Researcher: What surface does this nanobody cover on its target, a PH domain-containing protein from Paenisporosarcina?

The target: MDNNQIPSAVNKDFLTKELGLIQHLNTTIFKKRDFFVLSPSVQNKSNGFDLREVSLNKYNRVAHNGYLLIRYKERFLIAKLANFRKKMMREELKATSTSKTSHWKFIVKETPTLHVVCQTDSDETYPLQEPSSNQLIKFFQ

The starting binder: QVQLQESGGGLVQPGGSLRLSCAASGTDDFGIWMGWYRQAPGKERELVASITFNGRTIYAESVEGRFTISRDNVKNTLYLQMNSLKPEDTAMYYCRDLLTDSWGQGTQVTVSS

Predicted starting complex, target first:
């Protein structure tokens, strides 16, 4: 069965076909000119996602115009990557050492407003903006 | 919810200068894509200038070279420096968050002798 009506945030097609971003290898990193877009998918019931340190090591704040673009269910949520990294991705906020890969764990929350919560420190939160698909197309032109 | 408040409008002679400000509240992360729009009597709102968090700017052709958009990400404030003002710059000027379509209430700029 061919399903031509895939919600834009559910998969990567919108990022590559409509925004013209180029996926870096098999990662959640997408690039276009100086844009650096870290785009995790959040489709699970816990609303959780991870960001890996190796992905952030590829981000150069001087050379890149960086964004966190979360594909949250059928919605797009966005934050400035430099600011998000500075507040939410400090060494002491990393997930426990039982993981073989260095990473941070987050949860998307909708109340009182859209934001991310750090799983290792629930006092650390970061607000999110929810642009439309058309706004994203214009923004990444 | 972001709230936007413009200030700095007024009456000025042709050739003069004004600096508009837009203060944002209700967010720790000042808008990723901010802009100034204007609406002259009997006309549609039009983009004057926009700026991204990283400082990329877009200007309307009619104001390029005369107006400068800037932002202070520490104070969460957007600015529009308007130089060499002309009577056709007379309009209500609005601050806008272009990603969320949030608008300020506007500040009047009048350029007349």

Modeller: It lies across strands and neighboring helices, a patch mixing aromatic, amide and lysine side chains. All structures here are computed, and every verdict on binding comes from a predicted interface score, not a measurement. Numbering is sequential along each chain, with no antibody scheme. Each variant is compared with the template, the best design so far.

Researcher: What does D101E do in CDR3, where Asp101 hydrogen-bonds to the target's Gln135?

Modeller: It is predicted to be damaging, and no reliable pose emerges. The charge is unchanged, so the extra length may be responsible.

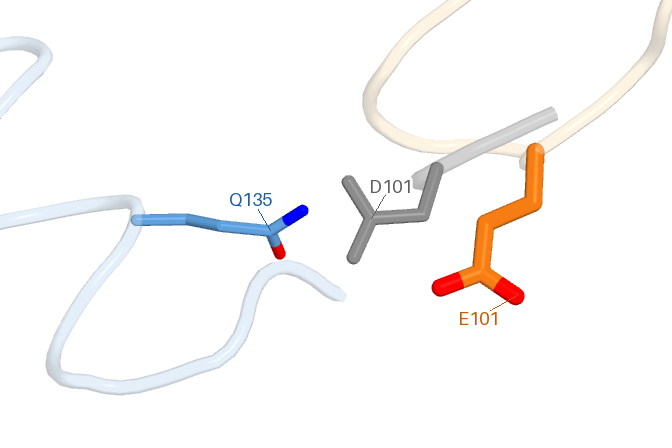
D101E beside the target's Gln135, with the old side chain gray, the new one orange and target residues blue. Only one of the repeated predictions is pictured each time, with dashes for its possible hydrogen bonds; only those that persist from model to model count as bonds in the text.

Researcher: In CDR2, Phe53 rests against the target's Lys80 and Asn83. What about F53D?

Modeller: That variant is expected to be a stronger binder and becomes the template. Asp53 hydrogen-bonds to the target's Tyr67 and packs against it and Lys80. A small polar group probably suits this hydroxyl and amine, even though the binder's Arg56 loses its salt bridge to the target's Asp34.

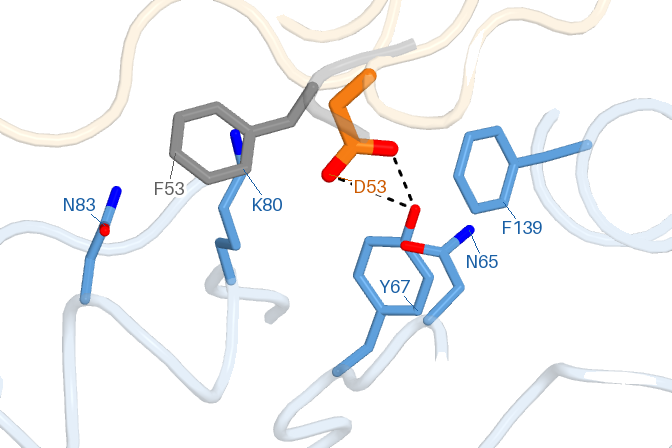
F53D with the target's Tyr67, Lys80 and Asn83.

Researcher: And I32F with D53Y? Ile32, in CDR1, touches the target's Tyr67, Ile78, Ala79 and Phe139, while Asp53 meets Tyr67 and Lys80.

Modeller: The pair is computed to be highly unfavorable, leaving the binder's placement uncertain. Two added rings may crowd the site, but neither can be blamed individually.

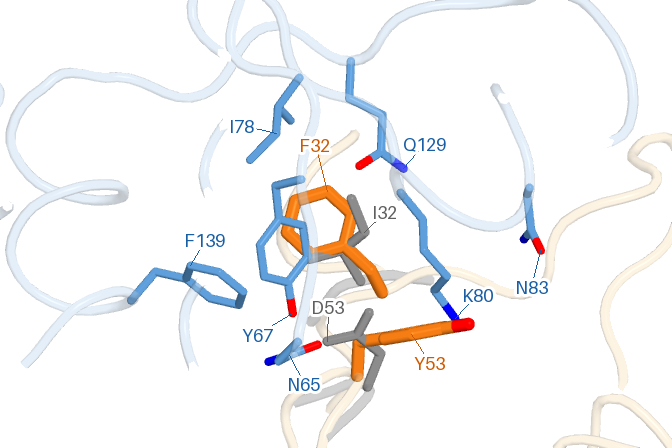
I32F and D53Y, laid onto the template's pose, near the target's Tyr67, Ile78, Lys80 and Phe139.

Researcher: Suppose Asp53, with its bond to the target's Tyr67, takes the swap D53N?

Modeller: This is predicted to be tolerated, with little change, and the template stays. Asn53 leaves Tyr67 and hydrogen-bonds to Lys80, suggesting that a negative charge is optional here.

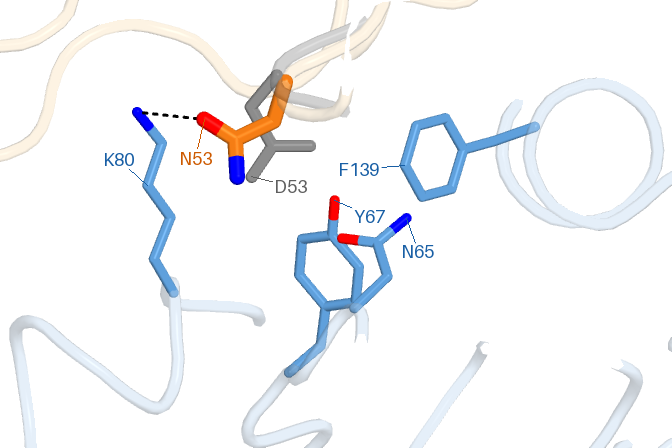
D53N near the target's Tyr67 and Lys80.

Researcher: How about D53E, at the same spot against the target's Tyr67 and Lys80?

Modeller: It is inferior by the score. Glu53 keeps the hydrogen bond to Tyr67 but packs only on Lys80. Shortness seems to matter more than charge.

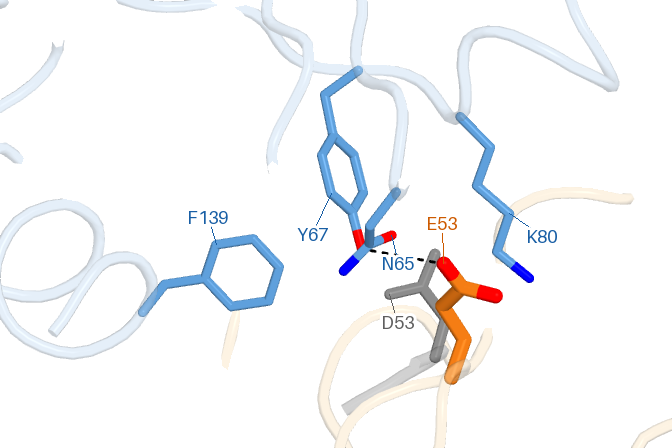
D53E near the target's Tyr67 and Lys80.

Researcher: Take R56L with L99D. In CDR2, Arg56 hydrogen-bonds to the backbone of the target's Phe139, and in CDR3, Leu99 lies against Gln135.

Modeller: A weaker binder is expected, in a different pose. Leu56 meets the target's Ile78 and Phe139, and Asp99 hydrogen-bonds to Asn83. Losing either original contact could have let the binder move.

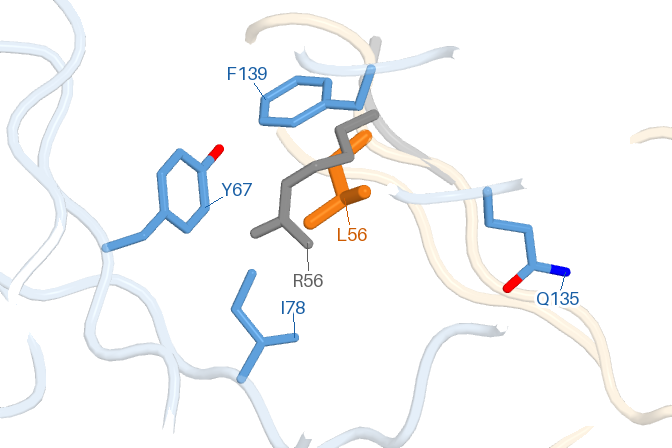
R56L near the target's Ile78 and Phe139, with the old binder laid onto the new pose.

Researcher: What of W33L with T100H? Trp33, in CDR1, packs against the target's Lys138 and Phe139, and Thr100, in CDR3, against Gln129.

Modeller: Together they are predicted to be severely damaging, with no trustworthy pose. The missing indole is a plausible cause, though the histidine could contribute.

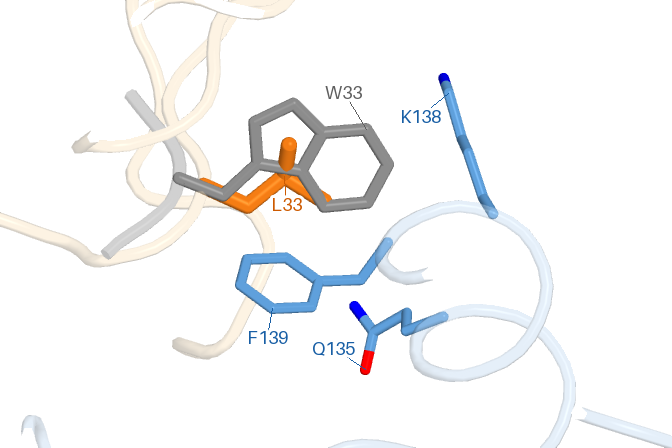
W33L beside the target's Gln135, Lys138 and Phe139.

Researcher: And W33I alone, replacing that ring against the target's Lys138 and Phe139?

Modeller: It is far inferior by the score, and the docking is again unresolved. Isoleucine is hydrophobic too, but presumably cannot replace a broad, flat surface.

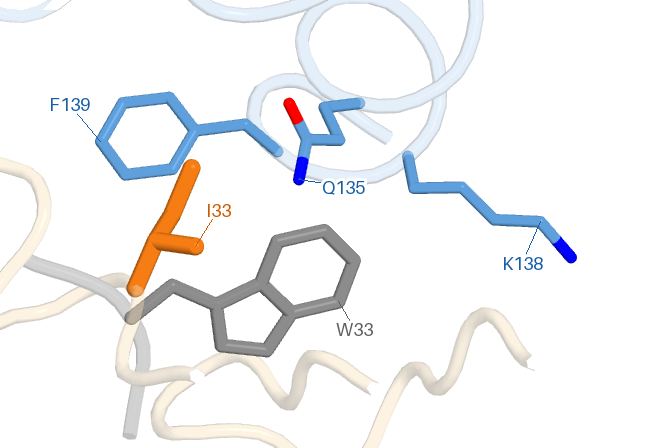
W33I beside the target's Gln135, Lys138 and Phe139.

Researcher: Consider D28S with D97G. In CDR1, Asp28 forms a salt bridge with the target's Lys87 and a backbone hydrogen bond to Asn83. In CDR3, Asp97 grazes Gln129.

Modeller: The combination is computed to be unfavorable. Neither new residue holds a lasting contact, and the pose shifts, taking the binder's Trp33 off the target's Lys138 and onto Pro131. Lost anchoring or a looser CDR3 could explain it.

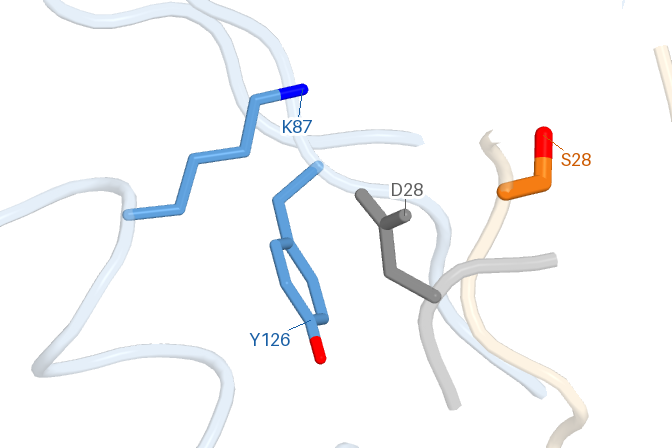
D28S near the target's Lys87 and Tyr126.

Researcher: Asn54, in CDR2, touches the target's Asn65. What happens with N54W?

Modeller: The swap is predicted to be advantageous and joins Asp53 in the template. Trp54 still touches Asn65 and also reaches the target's Phe35 and Phe139. Its large ring likely covers aromatic surface beyond asparagine's reach.

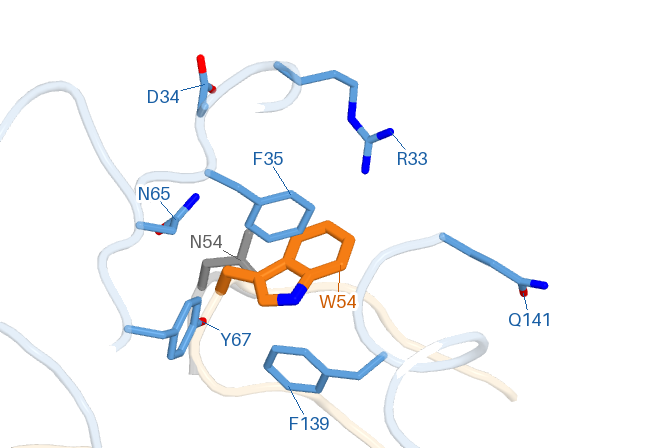
N54W with the target's Phe35, Asn65 and Phe139.

Researcher: Trp33 now lies against the target's Gln135, Lys138 and Phe139. How does W33F fare?

Modeller: It is expected to be a much weaker binder. Phe33 retains Lys138 and Phe139 but loses Gln135, so a single ring appears too small for this stretch of helix.

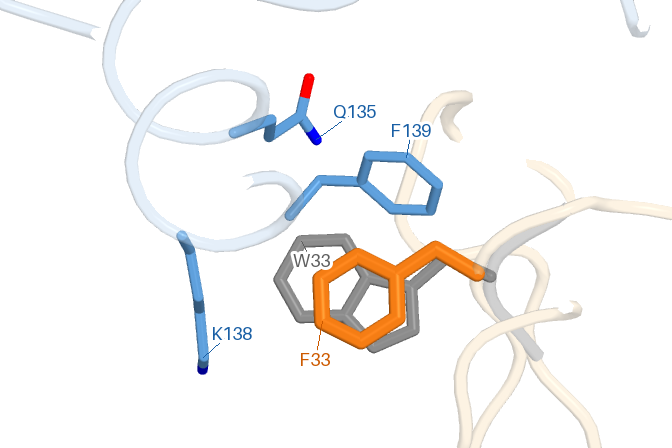
W33F beside the target's Gln135, Lys138 and Phe139.

Researcher: And W54N with L99V? Trp54 covers the target's Phe35, Asn65 and Phe139, and Leu99 covers Gln129, Pro131 and Gln135.

Modeller: That is computed to be strongly unfavorable, without a dependable pose. The previous template docks with Asn54, so the shorter valine probably adds to the cost of losing the tryptophan.

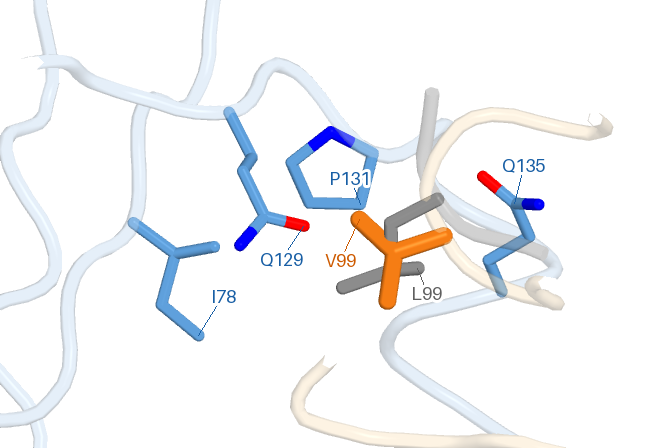
L99V near the target's Gln129, Pro131 and Gln135.

Researcher: What does D28Y do, given Asp28's salt bridge to the target's Lys87?

Modeller: It is about level by the score, so Asp28 stays. Tyr28 packs against the target's Lys87 and Tyr126, perhaps making up for the lost charge pair.

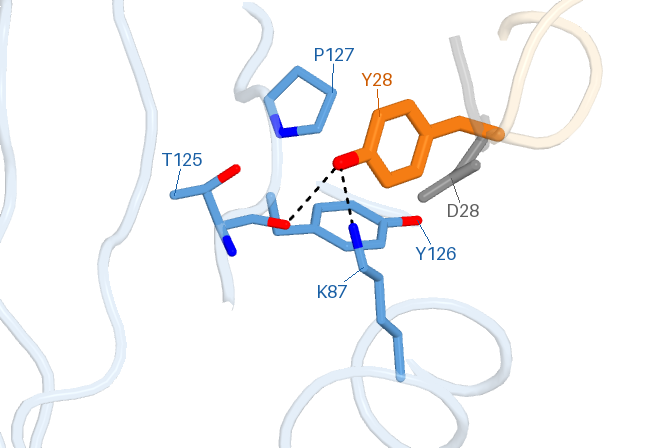
D28Y near the target's Lys87 and Tyr126.

Researcher: What about D29W with T52K? Asp29, in CDR1, hydrogen-bonds to the target's Asn83 and Tyr126, and Thr52, in CDR2, touches Phe139.

Modeller: The pair is predicted to be tolerated, without a gain, and is not kept. Trp29 sits against the target's Gln129, while Lys52 packs on Phe139 and hydrogen-bonds to its backbone. The binder's Trp33 loses Gln135, so gains and losses may cancel.

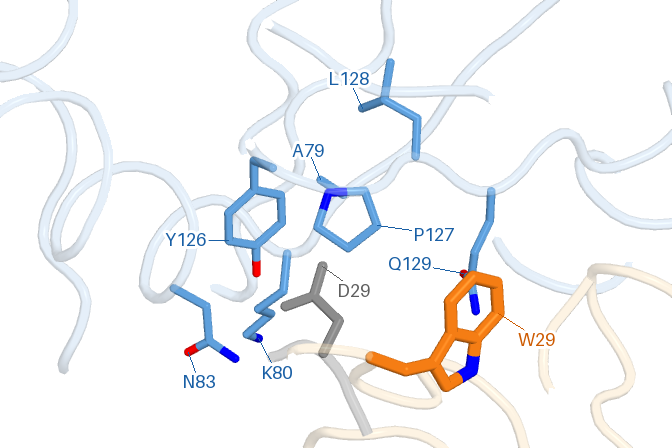
D29W near the target's Asn83, Tyr126 and Gln129.

Researcher: And W33L by itself, where Trp33 spans the target's Gln135, Lys138 and Phe139?

Modeller: A far weaker binder is expected, with no convincing placement. Leucine alone does the harm on this template, probably by covering too little of the helix.

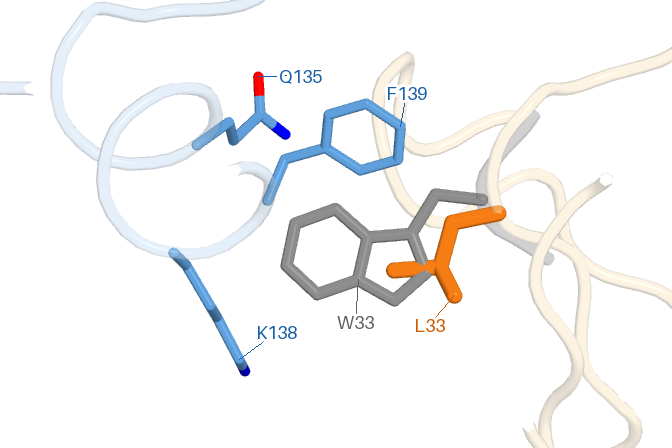
W33L alone beside the target's Gln135, Lys138 and Phe139.

Researcher: How do L99I and T100S fare together? Leu99 contacts the target's Gln129, Pro131 and Gln135, and Thr100 contacts Gln129.

Modeller: This variant is superior by the score, and both swaps enter the template. Ile99 keeps the same partners, Ser100 only brushes Gln129, and the binder's Ile32 loses the target's Tyr67. These contacts don't explain the gain, and neither swap can claim it alone.

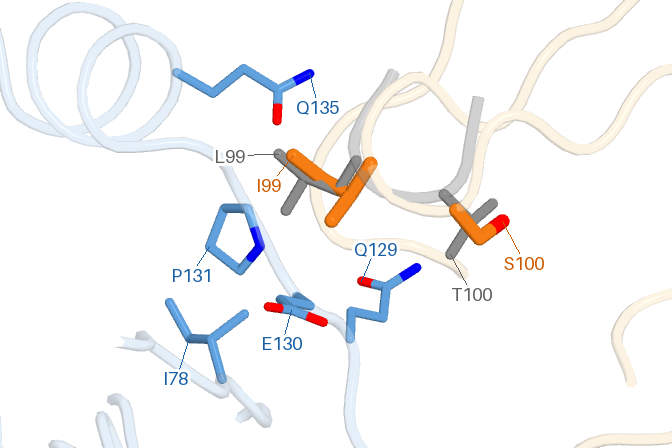
L99I and T100S near the target's Gln129, Pro131 and Gln135.

Researcher: Ile32 sits against the target's Ile78, Lys80 and Phe139. What about I32D?

Modeller: It is predicted to be very damaging, and the pose becomes uncertain. Despite the nearby lysine, burying a carboxylate against hydrophobic side chains is probably costly.

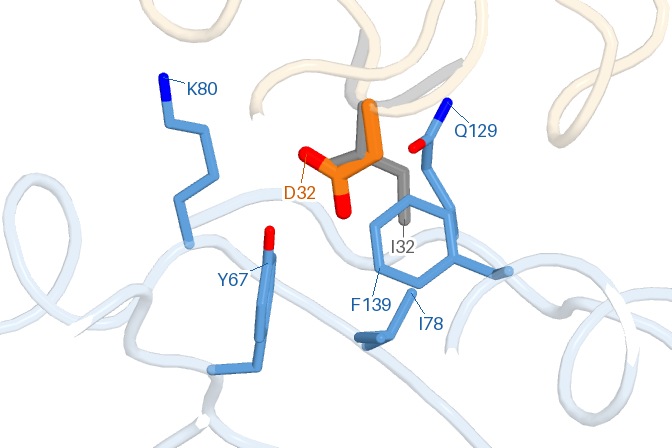
I32D, laid onto the template's pose, near the target's Ile78, Lys80 and Phe139.

Researcher: What does W33F do on this template, where Trp33 still meets the target's Gln135, Lys138 and Phe139?

Modeller: It is computed to be unfavorable, though less so than before. Phe33 again misses Gln135, likely for lack of reach. The binder's Arg56 gains packing against the target's Gln141, which may soften the loss.

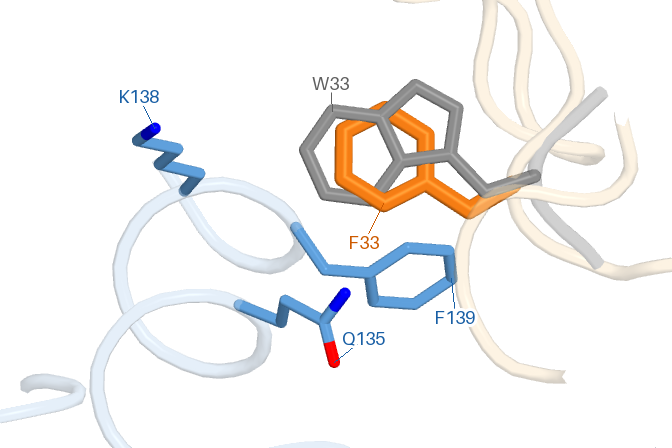
W33F on the later template, beside the target's Gln135, Lys138 and Phe139.

Researcher: Which design is best overall, and what does this target want?

Modeller: The best carries F53D, N54W, L99I and T100S. It is expected to be a much stronger binder than the start, with a confidently predicted interface.

Its sequence: QVQLQESGGGLVQPGGSLRLSCAASGTDDFGIWMGWYRQAPGKERELVASITDWGRTIYAESVEGRFTISRDNVKNTLYLQMNSLKPEDTAMYYCRDLISDSWGQGTQVTVSS

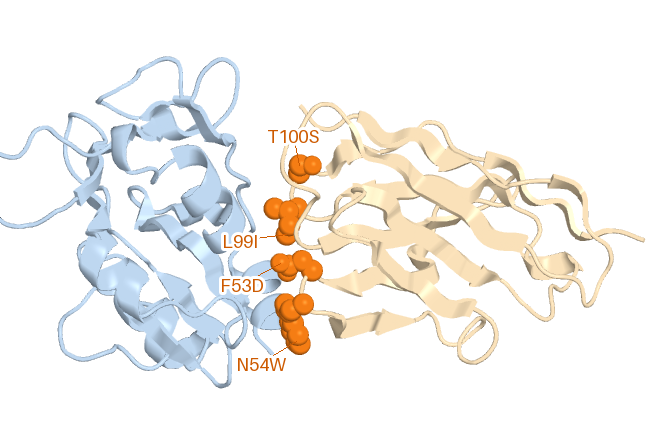
The final complex, with the target pale blue, the binder pale orange and side chains that differ from the start as orange spheres.

Modeller: The predictions favor hydrophobic packing around the target's Phe139: the binder's Ile32 reaching Ile78, Trp33 spanning Gln135 and Lys138, and Trp54 extending to Phe35. Binder position 53 suits a short polar residue, Asp or Asn, by the target's Lys80; the final Asp53 forms a salt bridge there and hydrogen-bonds to Tyr67. In CDR3, they favor Ile99 with Ser100, the isoleucine lying over the target's Pro131 and Gln135. Binder positions 28, 29 and 52 appear more forgiving. The predictions argue against shrinking Trp33, putting an acid at 32, lengthening Asp53 or Asp101 to glutamate and, less certainly, placing rings at both 32 and 53 or shortening the side chain at 99.